The target is isoform 2 of Mediator of RNA polymerase II transcription subunit 22, from Bilateria, or possibly one domain of it. Its site is a long, mostly helical surface where hydrophobic side chains lie among polar and charged ones.

Target sequence: MSTPRVLPQSKETLLQNYNKRLKDDIRSILDNFTEIIKTAKVEDETQVSRATQAEQDHFEMHVRAANIVRAGESLMKLVSDLKQFLILNDFPSVNEAISLRNQQLRTLQEECDKKLISLRDEIAIDLYELEEEYYSSRYK

Starting minibinder, 68 residues: ALYNPDGLLSRRGRRELFRILEEIWRVQARYIDRAIQHIALIERMLRSPEGRLSPADRAEIIRVMNQV

All structures and binding effects described here are computed, and none has been measured. Each design is made from the best binder so far, called the template, and compared with it. Edited residues always belong to the binder.

Is this binder improved by Y31F with R47P? Both sit in helix 1, where Y31 touches target L75, M76, V79 and L105, and R47 touches target L7 and forms a salt bridge with E12.

Prediction: It appears not; binding worsens, and no reliable pose emerges. Proline may distort the helix as well as removing the charge, though the lost tyrosine hydroxyl could also matter.

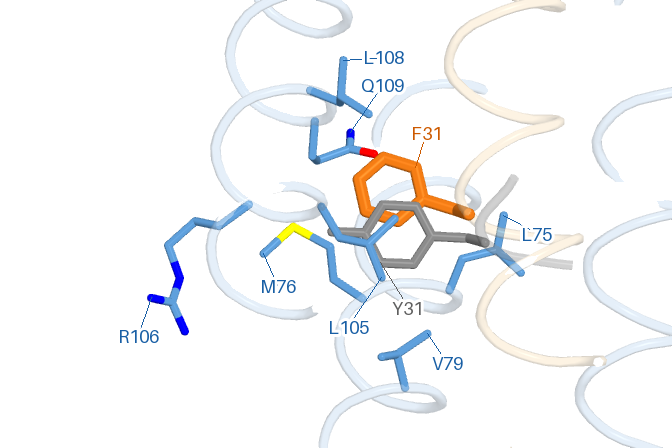
Y31F (old side chain gray, new orange) is shown with target residues in blue, including L75, M76, V79 and L105. Only one of the repeated predictions is pictured each time, with dashes for its possible hydrogen bonds; the discussion ignores those that don't recur across predictions.

Do L2I and R58V make this binder stickier to the target? Loop residue L2 meets target E122 and D126, while R58, in helix 2, rests on target F91 and hydrogen-bonds to S93.

Prediction: No, about equally sticky. The binder shifts and neither new residue holds a lasting contact, so the old contacts seem dispensable in this template.

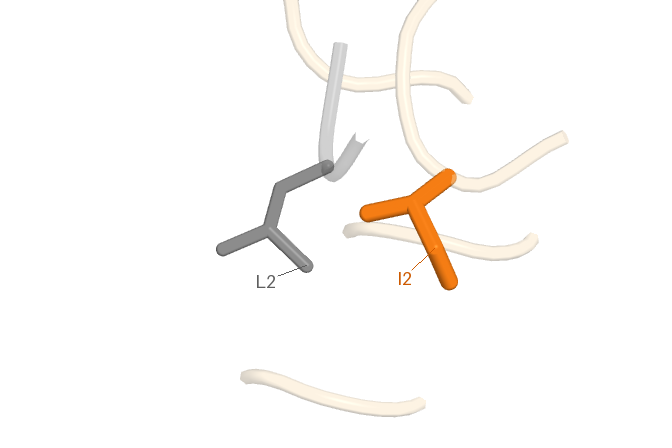
L2I is shown with the old binder laid onto the new pose and no target residue close enough to draw.

Verdict on E43I, which replaces a helix 1 glutamate lying against target L15?

Prediction: Strongly detrimental. The binder cannot be placed with confidence. A leucine neighbour might be expected to suit isoleucine, so that contact does not explain the loss.

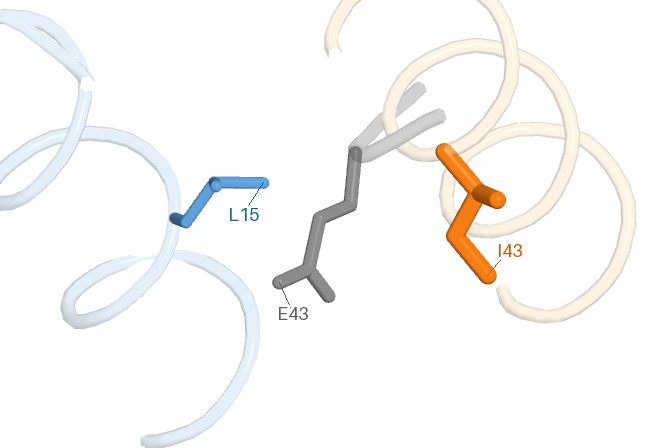
E43I is shown beside target L15, with the variant laid onto the template's pose.

Is the I24Q and L46F variant expected to keep, gain or lose binding? In helix 1, I24 touches target F33, C112 and L116, and L46 touches target K11, L15 and F85.

Prediction: Likely to keep it. In a shifted pose, binder Q24 retains only target F33, while binder F46 adds target L14. The effects may cancel, or both may be small.

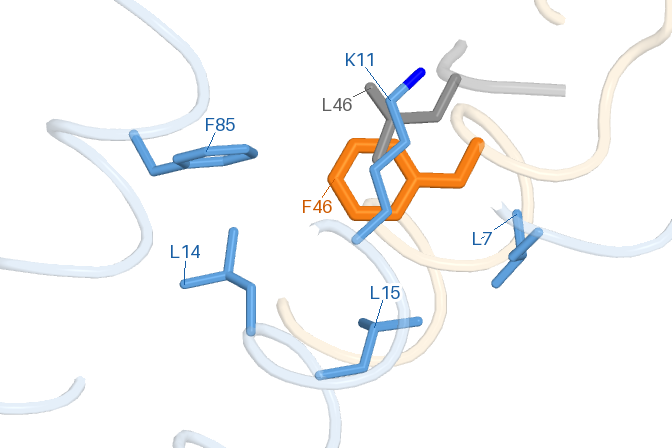
L46F is shown among target L7, K11, L14, L15 and F85.

Is this binder improved by F18S with L46Q? In helix 1, F18 leans on target I37, and L46 on target K11, L15 and F85.

Prediction: It appears not; binding worsens. No dependable pose is found. Making two hydrophobic contact residues polar probably weakens the packing, but their shares cannot be separated.

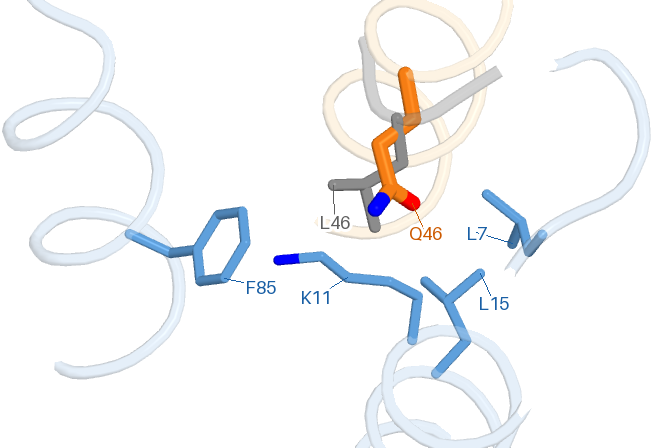
L46Q is laid onto the template's pose near target L7, K11, L15 and F85.

Does Q28Y make this binder stickier? The glutamine, midway along helix 1, touches target I29.

Prediction: Yes, stickier. Tyrosine keeps target I29, reaches I68 and G72, and hydrogen-bonds to the I68 backbone. Its ring probably fills space beside the tiny glycine while its hydroxyl finds a polar partner. This design becomes the template.

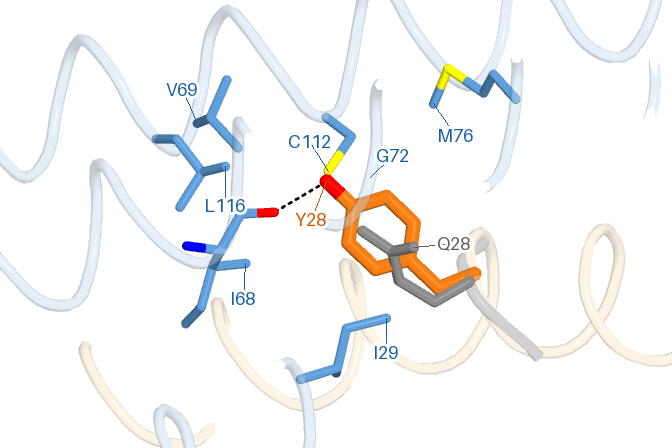
Q28Y is shown with target residues including I29, I68, V69 and G72.

Verdict on L21W, at a helix 1 leucine nestled against target F33 and I36?

Prediction: Detrimental. Tryptophan additionally reaches target A65, I68 and L116, but binder Y28 loses its hydrogen bond and binder I24 loses target F33. The bulky ring seems to gain contacts at its neighbours' expense.

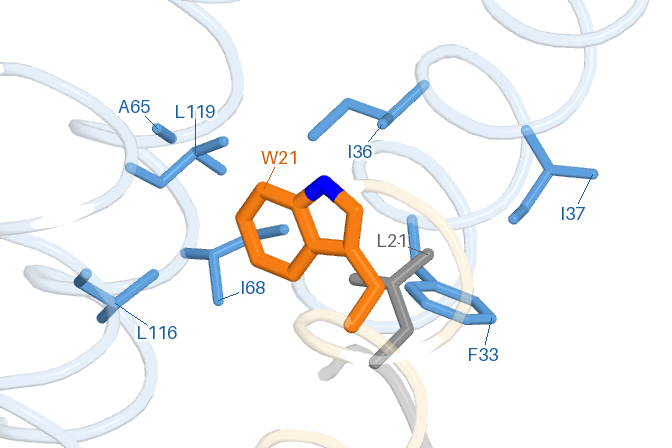
L21W is shown with target residues including F33, I36, A65, I68 and L116.

Should the I20W variant keep, gain or lose binding? In the template, this helix 1 isoleucine only grazes target K115.

Prediction: Likely to keep it. Tryptophan finds no stable partner, which suggests that the position is too peripheral for extra bulk to help.

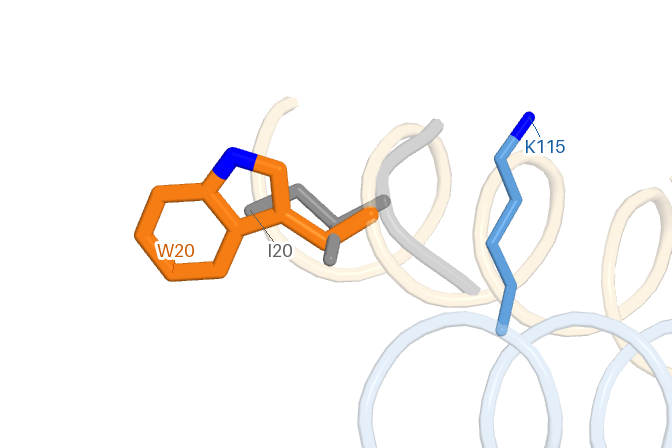
I20W is shown near target K115.

Is this binder improved by A1G with M45A? The terminal A1 brushes target D126, and M45, in helix 1, lies against target F85 and N89.

Prediction: It appears not; binding worsens. Glycine still brushes target D126, but binder A45 loses touch with the target, and binder Y28 loses its hydrogen bond. The missing methionine packing is the likelier cause, though neither edit is tested alone.

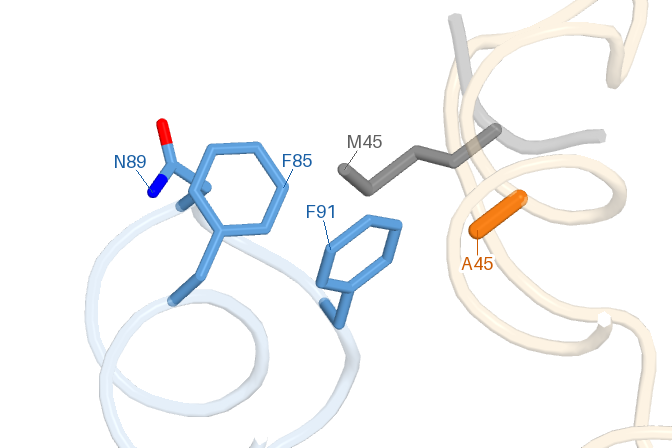
M45A is shown with target F85, N89 and F91.

Do L8R and H38L make this binder stickier? Loop residue L8 has no lasting contact in the template, and H38, in helix 1, touches target L82, K83 and L86.

Prediction: Yes, stickier. The pose shifts, binder R8 forms a salt bridge with target D57, and binder L38 rests on target L82 and K83. Binder M45 and M65 also gain target L86. Charge pairing, a more hydrophobic contact or both may be responsible. Both edits enter the template.

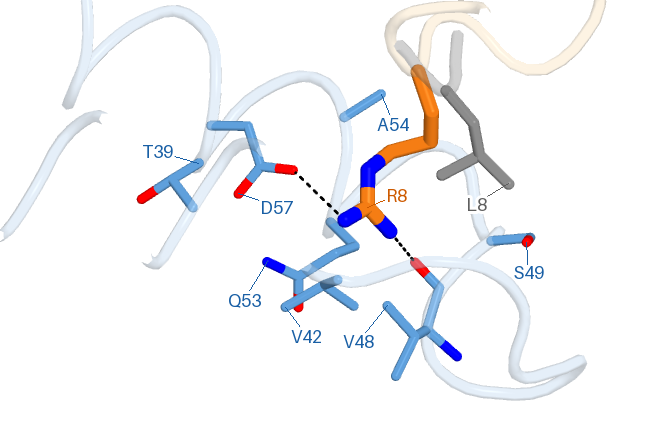
L8R is shown near target S49, Q53, A54 and D57, with the old binder laid onto the new pose.

Verdict on L46F alone? The leucine now touches target L7, K11, L15 and F85, and its backbone hydrogen-bonds to target R5.

Prediction: Neutral. The ring adds target L14, but that hydrogen bond goes and binder Y31 loses target L75, perhaps an even trade. The template stays unchanged.

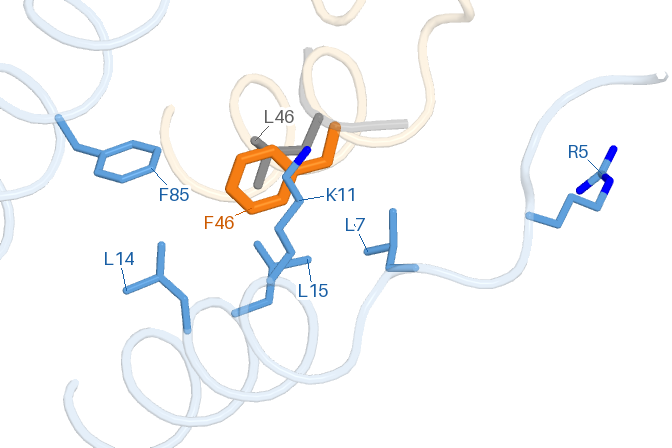
L46F is shown with target R5, L7, K11, L14, L15 and F85.

Would a variant with A35Y and M45R keep, gain or lose binding? In helix 1, A35 faces target L22, and M45 lies along target F85, L86, N89 and D90.

Prediction: Likely to lose binding, and by a lot. No convincing complex forms. Tyrosine may not fit where alanine does, and arginine may bring charge onto a partly hydrophobic patch; either could be the cause.

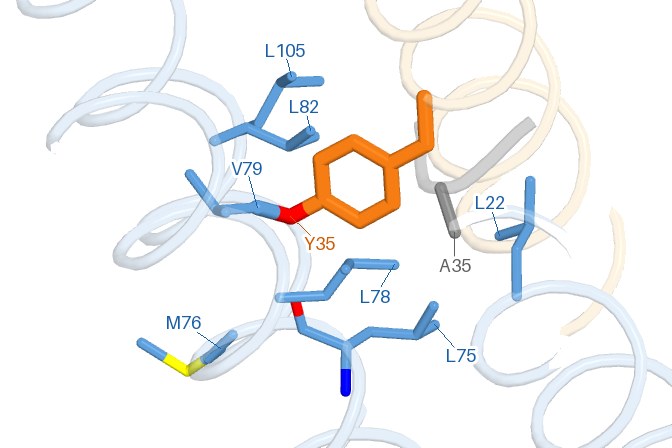
A35Y is shown with target residues including L22, L75, V79 and L82.

Is this binder improved by L21F with Q67S? L21 contacts target F33 and I36, while Q67, near the end of helix 2, has no regular partner.

Prediction: It appears not; binding hardly changes. Binder F21 keeps only target F33, and binder S67 skims target K83 and R101. Binder Y28 again loses its hydrogen bond, so losing that bond need not be costly.

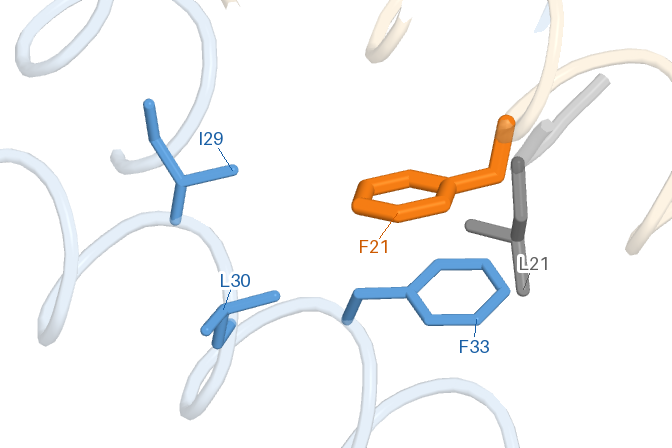
L21F is shown by target I29, L30 and F33, with the old binder laid onto the new pose.

Does M65W make this binder stickier? This helix 2 methionine sits against target K83, L86 and I87.

Prediction: No, about equally sticky. Tryptophan keeps these contacts and adds target V94, while binder L38 loses target K83. Methionine may already cover the patch well enough.

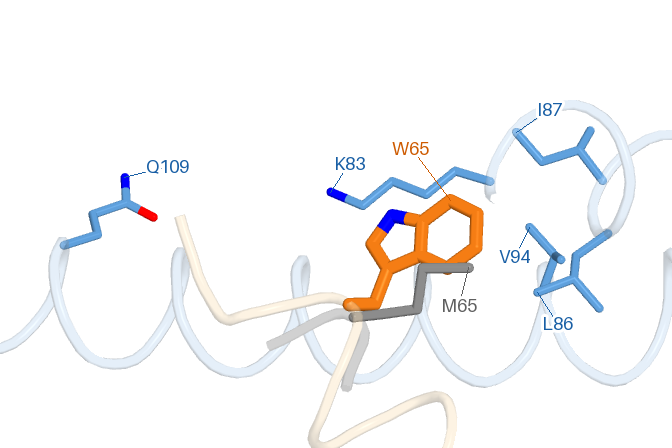
M65W is shown with target K83, L86, I87, V94 and Q109.

Verdict on R34V with L46F? In helix 1, R34 makes no persistent contact, and L46 meets target R5, L7, K11, L15 and F85.

Prediction: Beneficial. In a shifted pose, binder V34 grazes target V79, binder F46 adds target L14, and binder L38 gains target L86. Since L46F alone is neutral on this template, R34V seems to make the difference, by itself or with the ring. A small, uncharged side chain may let the helix settle better. Both edits are carried forward.

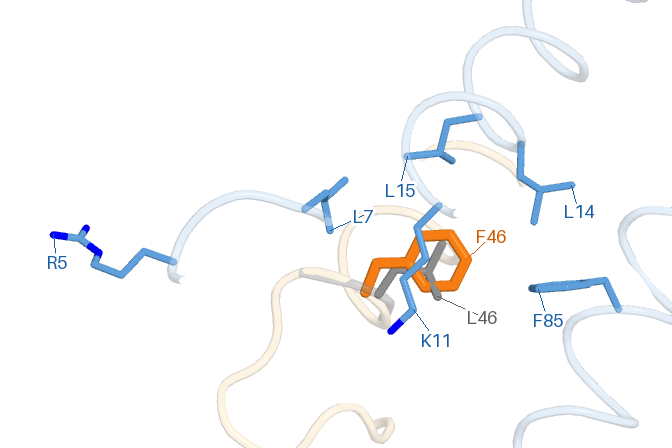
L46F is shown amid target R5, L7, K11, L14, L15 and F85.

Is the F46N variant expected to keep, gain or lose binding? The ring lies among target L7, K11, L14, L15 and F85.

Prediction: Likely to lose binding. Asparagine makes only glancing contact with target K11 and L15, and is probably too short and polar for this largely hydrophobic cluster.

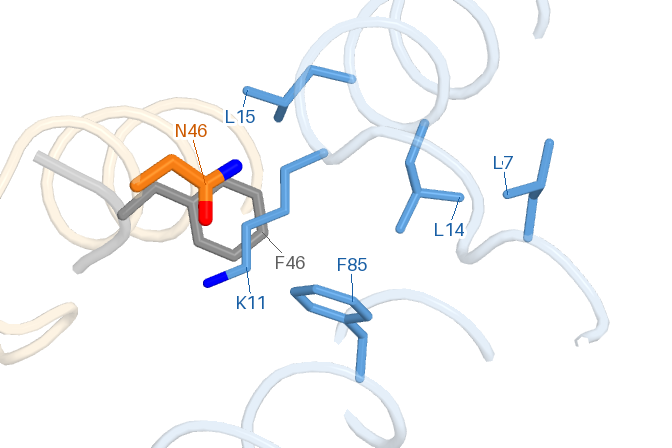
F46N is shown with target L7, K11, L14, L15 and F85.

Is this binder improved by I61A, which shortens a helix 2 side chain resting on target L86?

Prediction: It appears so. Alanine itself holds no contact, but the backbone of binder L53 gains a hydrogen bond to target D90, and binder R58 meets target F91. Less bulk may let these neighbours approach the target. This design becomes the template.

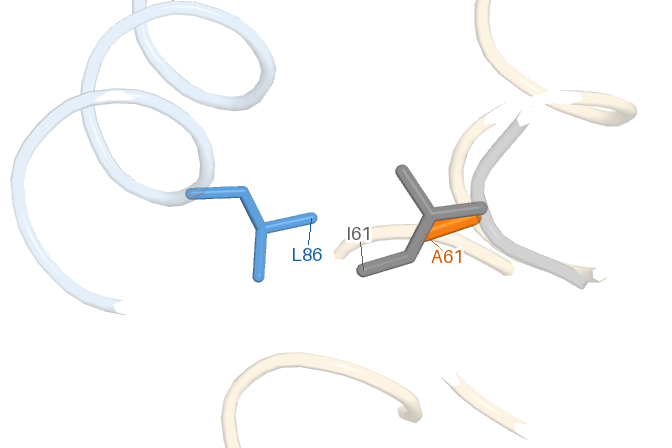
I61A is shown beside target L86.

Do R8L and M65W make this binder stickier? R8 now forms a salt bridge with target D44, and M65 touches target K83, L86 and I87.

Prediction: No, less sticky. Binder L8 trades the salt bridge for target V48 and A54, while binder W65 and L38 both lose target L86. M65W is neutral on an earlier template, which hints that the lost charge matters, but tryptophan may also fit this one less well.

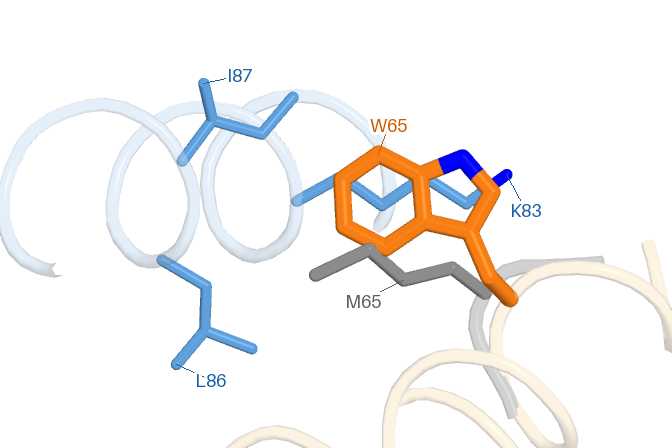
M65W is shown with target K83, L86 and I87.

Verdict on E43R, which reverses the charge of the helix 1 residue next to target L15?

Prediction: Neutral, so the template stands. Arginine keeps target L15 and adds a salt bridge with E12, perhaps too exposed to water to add much. Unlike isoleucine, glutamate and arginine are both flexible and polar, which may be what this position needs.

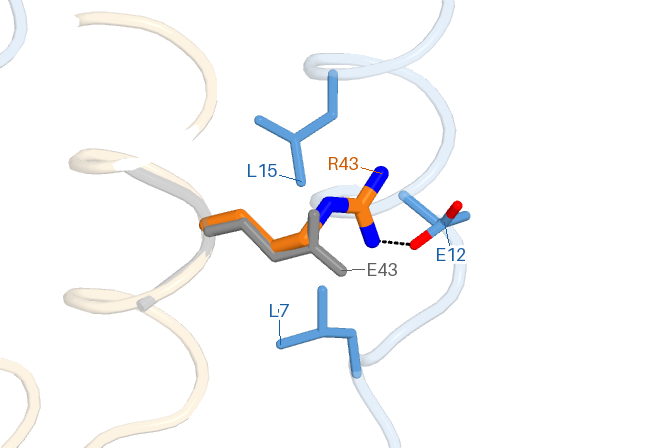
E43R is shown with target L7, E12 and L15.

The best design overall carries L8R, Q28Y, R34V, H38L, L46F and I61A. It has a confidently modelled interface and is predicted to bind far better than the start.

Its sequence: ALYNPDGRLSRRGRRELFRILEEIWRVYARYIDVAIQLIALIERMFRSPEGRLSPADRAEAIRVMNQV

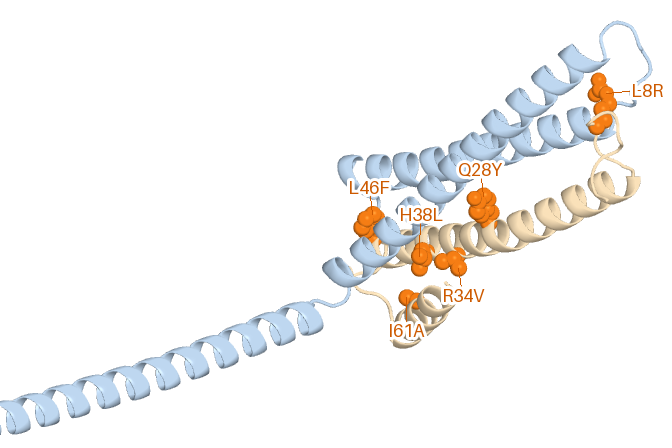
The whole complex is shown with the target pale blue, the binder pale orange and side chains that differ from the start as orange spheres.

What does this target want from a binder? The predictions favor a long hydrophobic face on helix 1. Binder L17, F18, L21, I24 and W25 cover the target around F33, I36 and I37. Binder Y31, I32 and A35 meet the region of target L22 and L75, and binder L38, I39, I42 and M45 lie around target L82, F85 and L86.

Along that face, they favor tyrosine at binder position 28 and a large hydrophobic residue at 46, with phenylalanine doing best alongside valine at 34. Leucine at 38 is favored together with a loop arginine at 8 that can reach acidic target residues. Position 43 accepts glutamate or arginine. In helix 2, alanine is preferred to isoleucine at 61, and methionine suffices at 65.

The predictions argue against tryptophan at binder position 21, isoleucine at 43 and asparagine at 46. They also disfavor the pairs Y31F with R47P, F18S with L46Q, A1G with M45A, R8L with M65W and especially A35Y with M45R, though no single edit in these can be blamed with certainty.